# Reading the interface between a minibinder and a NifU domain

The target was a bacterial NIF system FeS cluster assembly NifU C-terminal domain-containing protein.

Target sequence: MSLLDQVEAALDTIRPYLLTDGGNVSVEEITPENVVKLKLLGACGSCPMSIMTLKAGIEEAIKKAVPEITGVEAVNLTDIDDPNAVLPENLR

Starting minibinder sequence: GDDDEDRILEILYRIFRIILELLKRLLEKNPGDPEIARRLREAIHMIRALIFRVQVRRHLRRQDRNQ

A model of the two together, with the target as the first chain:
Amino acid sequence: MSLLDQVEAALDTIRPYLLTDGGNVSVEEITPENVVKLKLLGACGSCPMSIMTLKAGIEEAIKKAVPEITGVEAVNLTDIDDPNAVLPENLR
Amino acid sequence: GDDDEDRILEILYRIFRIILELLKRLLEKNPGDPEIARRLREAIHMIRALIFRVQVRRHLRRQDRNQ
């Protein structure tokens, strides 16, 4: 399995916990330094504190499963941050 | 002990879910003040992030026991 495949497998184990609240995650790249660049999708809004909390949990899961990974960074967090796209889920 | 941590995580999960529902109800009732709505959405996002951390921690603890 490639490094990307291993990272995706690790993410799949925790995606159910993101999907429950209308969020998801995509891998944008893995750098030569083995840093995973992620986009947090959906209800992962513009709140810096919640973003850091989510990233920390994701990083813990990835590093546990794929020890070669040195870090995780979140990028382009507002690309799909459309309140209208997730309002019904967020308001329930 | 390990069993105690599992119990604590379950209690935290339940408490955070209750807080999340209360915040959602408050947001529903106060749609007219943009600043209050913004603060409530920020609180909701933080509680969701905390719930996520609890669930990830519970998941990783299950992995450790299976290894």

Every structure and every effect on binding described here was predicted by computation, not measured.

## Along the target's Y17 and D21

The variant L60M+R62L ranked worse than the starting design, which remained the parent sequence. On the binder's second helix, methionine at 60 rested against the target's E60, A61 and K64, just as leucine had. Leucine at 62, however, could not replace the arginine's hydrogen bond to target Y17. That loss was the likelier cause, although the changes were not tested separately.

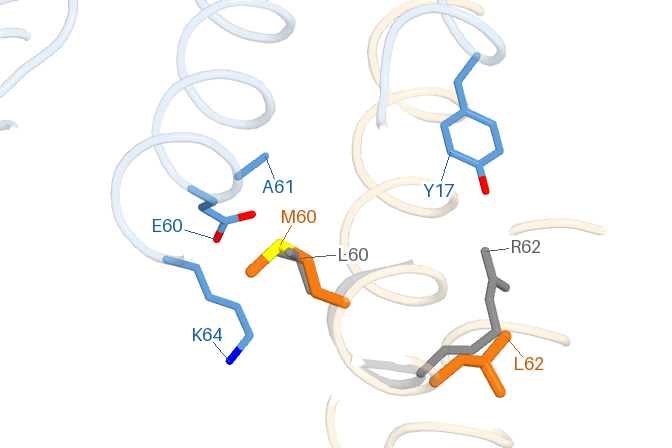
L60M+R62L with target Y17, E60, A61 and K64, showing old side chains in gray, new ones in orange and target residues in blue. Dashes in these pictures mark polar contacts in a single prediction; a bond that most other predictions lack is treated as absent in the text.

K24Q+F52L scored far below the parent sequence. Position 24, on the binder's first helix, had no lasting contact either way. Binder F52 had nestled among target I14, Y17, L18, L54, G57 and I58, and leucine no longer reached I14, G57 or I58. This largely hydrophobic pocket seemed to need the size and shape of the phenyl ring.

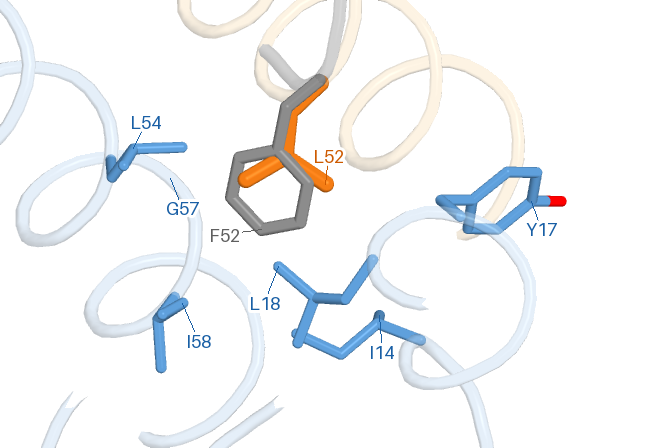
F52L among target I14, Y17, L18, L54, G57 and I58.

With R17E+L27I, both in the first helix, the design ranked worse. Binder R17 had formed a salt bridge with target D21, which a negatively charged glutamate could not do, while position 27 stayed out of contact. The binder also lost its R57 salt bridge to target E60 and its R62 hydrogen bond to target Y17, suggesting a broader shift in how it sat.

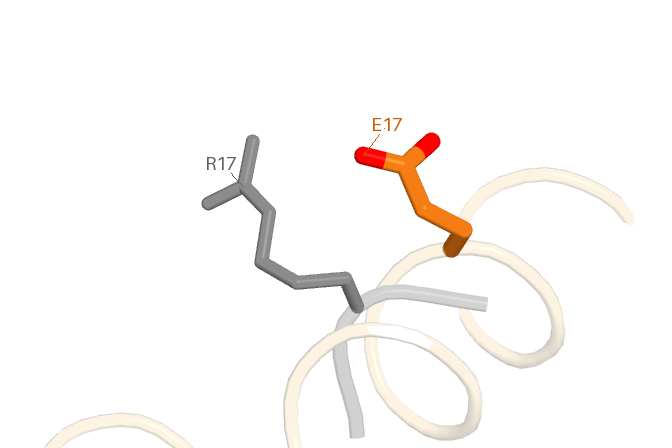
R17E, with the old binder laid onto the new pose and no target residue near enough to draw.

E21Y+E28R ranked about level with the parent sequence and was not kept. Neither first-helix position held on to the target before or after, which may be why adding an aromatic ring and reversing a charge mattered so little.

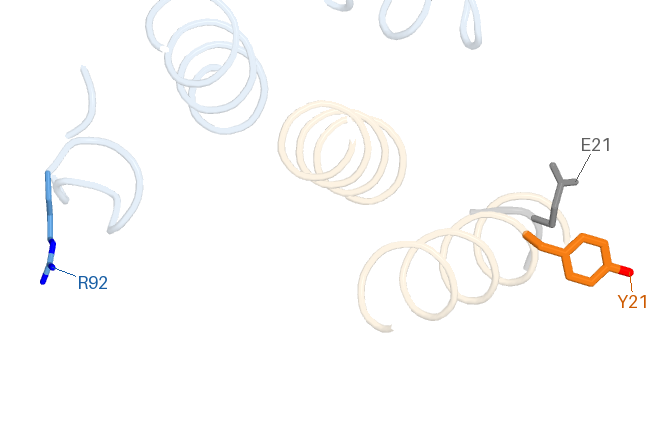
E21Y beside target R92.

The variant K24R+Q63L scored below the parent sequence. Neither the old nor the new side chains engaged the target consistently, yet contacts disappeared elsewhere: binder M46 with target S50, binder R57 with target E60, and binder R62 with target Y17. The local contacts did not explain how the changes led to those losses.

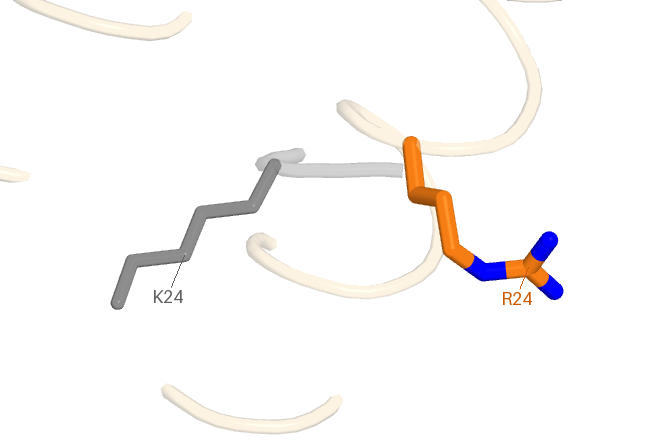
K24R, with the old binder superimposed on the new pose and no target residue within drawing range.

E21D+K24I left the ranking essentially unchanged, and the parent sequence stood. Both positions again lacked a stable partner on the target. The tolerance of isoleucine at 24 suggested that lysine was dispensable there, and pointed toward F52L as the main problem in K24Q+F52L.

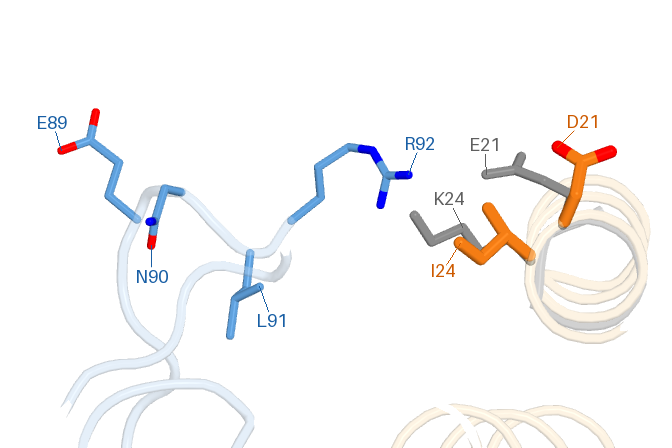
E21D+K24I near target E89, N90, L91 and R92.

## The target helix from S50 to E60

E42D+R53Y ranked better and became the new parent sequence. In the second helix, binder R53 had lain against target T53 and A56 and formed a salt bridge with E60. Tyrosine instead covered target A56, G57 and E60 and hydrogen-bonded to E60, while binder V56 gained contact with G57. Glycine leaves a shallow patch on a helix, which plausibly suited a flat ring. E42D only removed a faint contact with target C47, so R53Y was the likelier contributor, though it was not isolated.

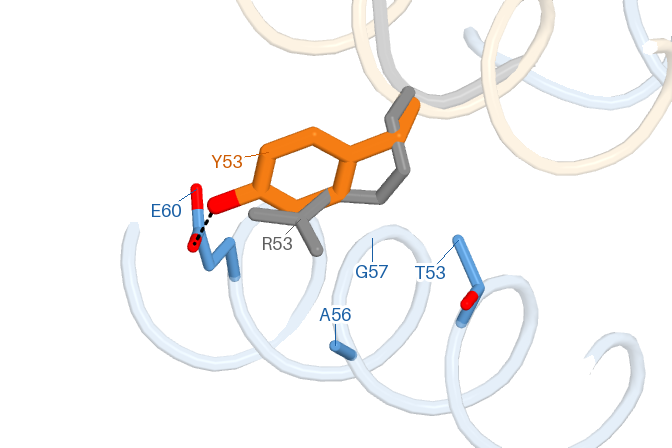
R53Y against target T53, A56, G57 and E60.

F52Y+L60K ranked far worse than this new parent sequence. The variant could not be placed reliably on the target, so its contacts were unknown. Tyrosine would have brought a polar hydroxyl into the greasy pocket occupied by binder F52. Lysine would have put a positive charge where binder L60 had met target E60, A61 and K64. Either change could have been responsible.

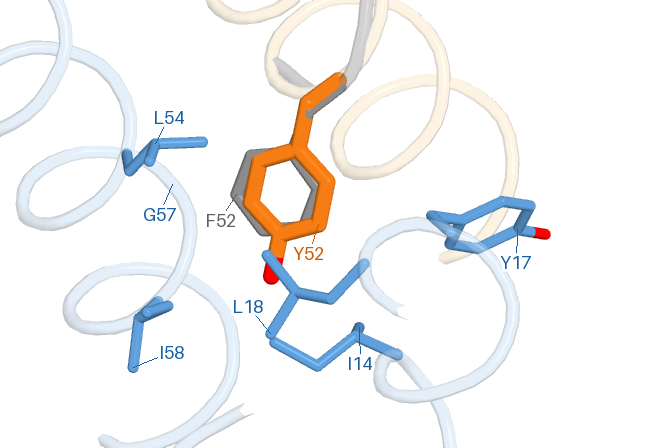
F52Y, with the variant laid onto the earlier design's pose, amid target I14, Y17, L18, L54, G57 and I58.

The pair A49M+Q63S scored far below the parent sequence. The binder's new methionine touched target S50, T53 and L54, as alanine had, but nearby binder M46 lost its contact with S50. Serine at 63 gave up only a glancing touch on target T13. A reasonable inference was that position 49 sat too close to the target to accommodate a long side chain.

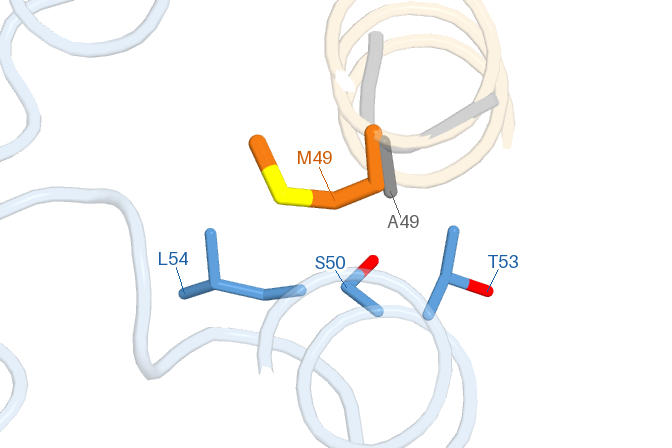
A49M facing target S50, T53 and L54.

K29A+Q63E scored on a par with the parent sequence and was not carried forward. Binder position 29 remained off the interface, and glutamate at 63 grazed target T13 much as glutamine had. A hydrogen bond appeared between binder H45 and target S46, but an extra contact did not translate into a better rank.

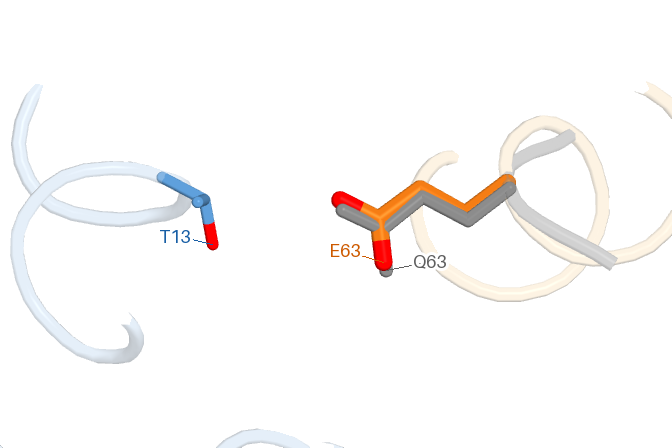
Q63E next to target T13.

Combining Y53A+H59T made the design rank worse. Alanine lost the tyrosine's contacts with target A56, G57 and E60, including the hydrogen bond, and merely brushed target T53. Threonine at 59 traded the histidine's close fit against target T13 and Y17 for a hydrogen bond to Y17. The result fitted a useful role for the ring at 53, although losing either ring could have mattered.

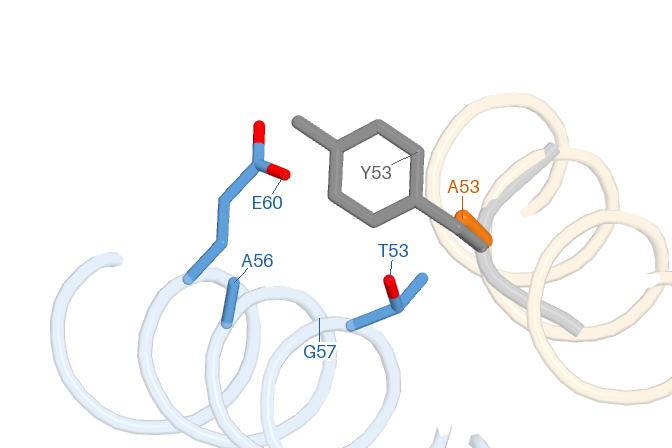
Y53A with target T53, A56, G57 and E60.

M46R+A49Q ranked far worse than the parent sequence. Binder M46 had leaned on target M49 and S50, whereas arginine only skimmed C47 and S50. Glutamine at binder position 49 kept the alanine's target neighbors, S50, T53 and L54. Both a nonpolar and a polar enlargement of that alanine had now accompanied large drops, which suggested crowding, though the arginine may have added its own cost.

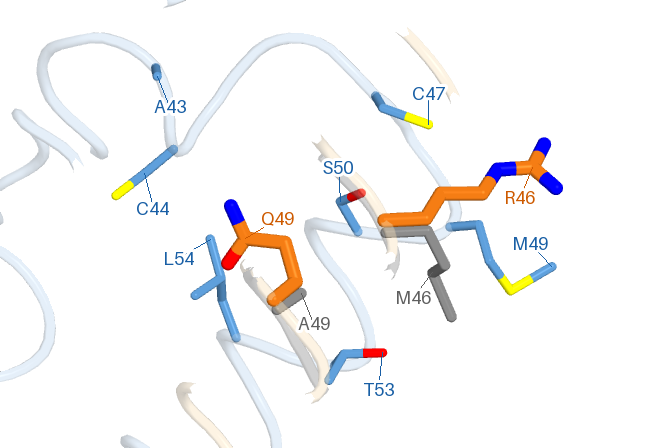
M46R+A49Q with target residues including C47, M49, S50, T53 and L54.

## The middle of the binder's second helix

The variant L50M+Q55P fell far below the parent sequence in the ranking. Locally little differed: position 50 still made slight contact with target T53, and proline still met target Y17. Elsewhere, binder R48 lost its salt bridge to target D21, and binder Y53 no longer lay snugly on target A56 and E60, although binder V56 gained contact with Y17. Proline cannot donate the backbone hydrogen bond that a helix relies on, so it probably distorted the binding face.

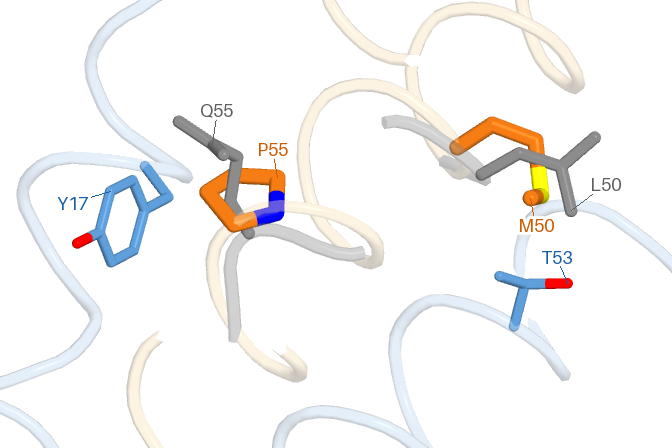
L50M+Q55P beside target Y17 and T53.

R48N+V56G ranked far worse, and no trustworthy bound arrangement emerged. In the parent sequence, binder R48 had pressed against target D21 in a salt bridge, and binder V56 had touched target I14 and G57. Asparagine is shorter than arginine and uncharged, while glycine offers no side chain and tends to loosen helices. Both were plausible causes, and this variant could not separate them.

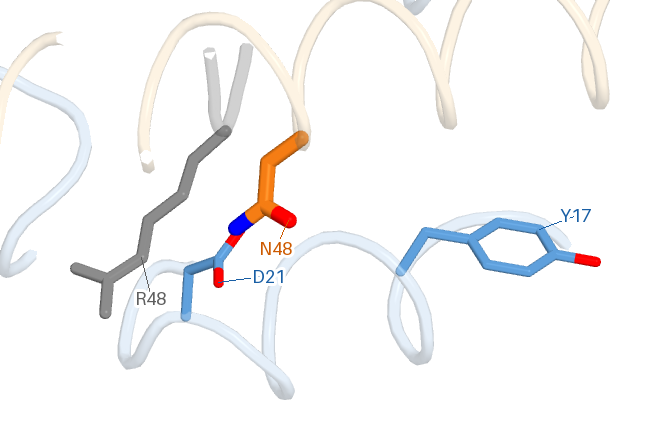
R48N near target Y17 and D21, with the variant placed on the earlier design's pose.

P31R+R57Q scored above the parent sequence and took its place, with E42D+R53Y retained. Position 31, in the binder's loop, had no persistent target contact before or after. Glutamine at 57 replaced a salt bridge to target E60 with a hydrogen bond, and binder H59 lost its close packing with target T13. These contacts did not readily explain the gain, but they suggested that a neutral partner could serve target E60.

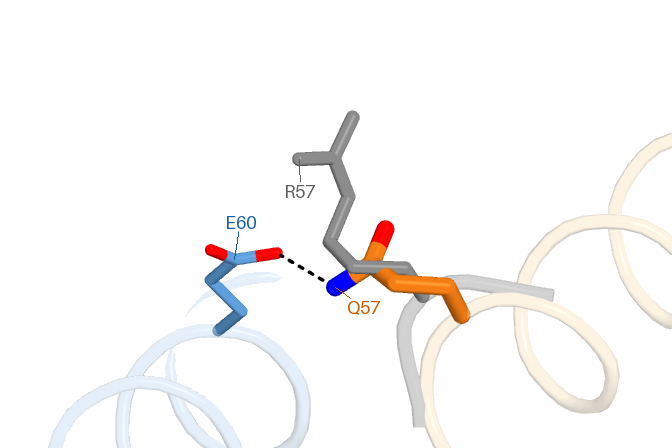
R57Q alongside target E60.

## The rim of the interface and the binder's loop

I18A+H45A ranked about the same as the updated parent sequence and was not adopted. Binder position 18 did not engage the target in either form. Binder H45 had rested on C44 in a target loop, whereas alanine made only a light touch on target S50. The histidine's contact therefore appeared to contribute little.

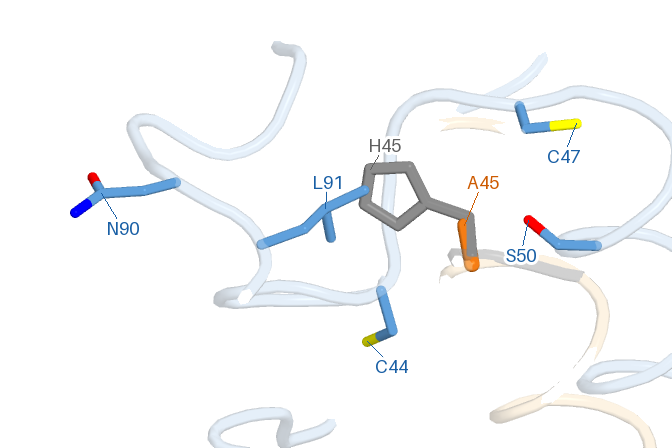
H45A with target C44, C47, S50, N90 and L91.

For H45A+M46Q, the ranking again held about steady, leaving the parent sequence in place. Alanine at 45 behaved as before. Glutamine at 46 stayed against target M49 and formed hydrogen bonds to target T53 and the backbone of S50. Being uncharged and close to methionine in length, it may have offset lost nonpolar contact with these bonds, which the earlier arginine had not made.

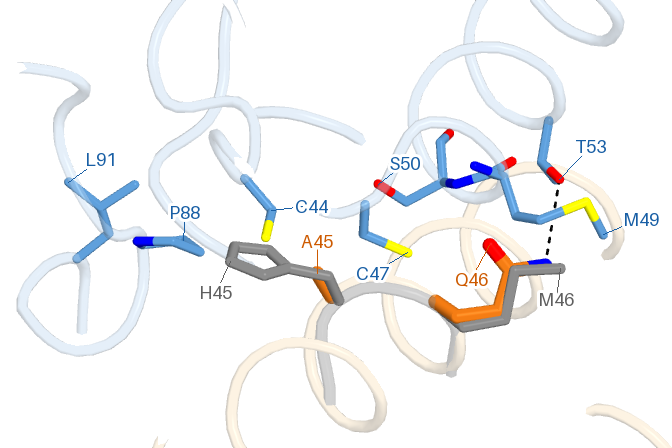
H45A+M46Q with target residues including C44, C47, M49, S50 and T53.

P34G+R58Q scored neither clearly above nor below the parent sequence, so neither change was kept. Both positions belonged to the binder's second helix, but neither maintained contact with the target before or after, consistent with the neutral result.

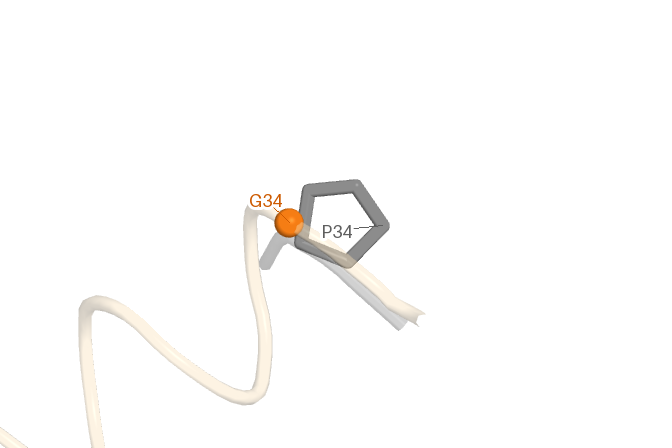
P34G, with no target residue close enough to be shown.

R31V+Q57N ranked worse than the parent sequence. The binder's loop position still had no regular target partner. Asparagine at 57, one carbon shorter than glutamine, lost the hydrogen bond to target E60 and scarcely reached it. Length was a plausible explanation, since both arginine and glutamine had bonded to E60. However, positions 31 and 57 had always changed together, so an effect of the loop arginine could not be excluded.

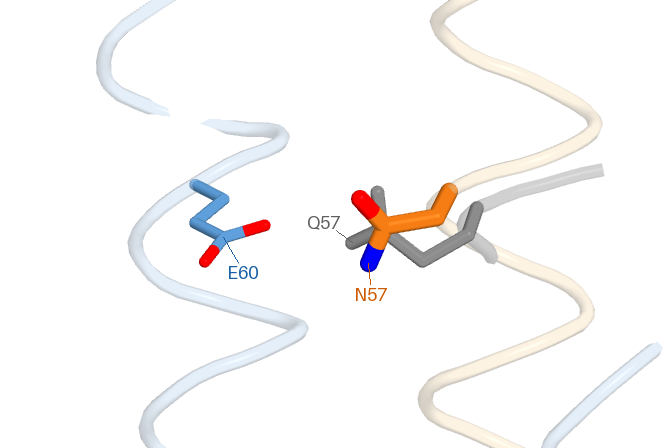
Q57N opposite target E60.

## The interface as a whole

The best design overall carried P31R+E42D+R53Y+R57Q. It ranked better than the starting design, and its interface was predicted with confidence.

Final sequence: GDDDEDRILEILYRIFRIILELLKRLLEKNRGDPEIARRLRDAIHMIRALIFYVQVQRHLRRQDRNQ

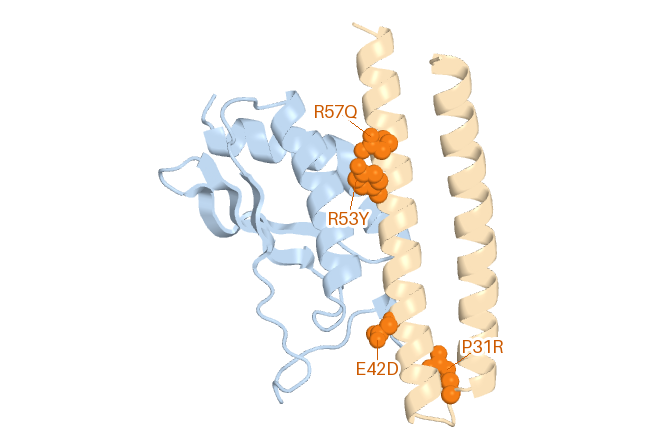
The whole final complex, with the target in pale blue, the binder in pale orange and the side chains of P31R+E42D+R53Y+R57Q as orange spheres.

Because changes came in pairs, the preferences at individual positions remained inferences. The predictions favored an unbroken second helix with phenylalanine at 52, filling the pocket formed by target I14, Y17, L18, L54, G57 and I58. Around it, they favored a small alanine at binder position 49, a tyrosine at 53 lying across target A56, G57 and E60, and the nonpolar binder residues V56 and L60. Binder position 46 accepted methionine or glutamine against target M49.

Around that core, the favored design met the target's polar groups with suitable partners: binder R48 for target D21, binder Q57 for target E60, binder H59 for target T13 and Y17, and binder R62 for target Y17. Binder D64 also paired with target K64, though it was never varied. Binder positions 18, 21, 28, 29, 34, 45 and 58 tolerated the replacements tried.

The predictions argued against leucine or tyrosine at binder position 52, extra bulk at 49, proline or glycine in the middle of the binding helix, and replacements too short or chemically unsuited to keep the polar contacts with target Y17, D21 and E60.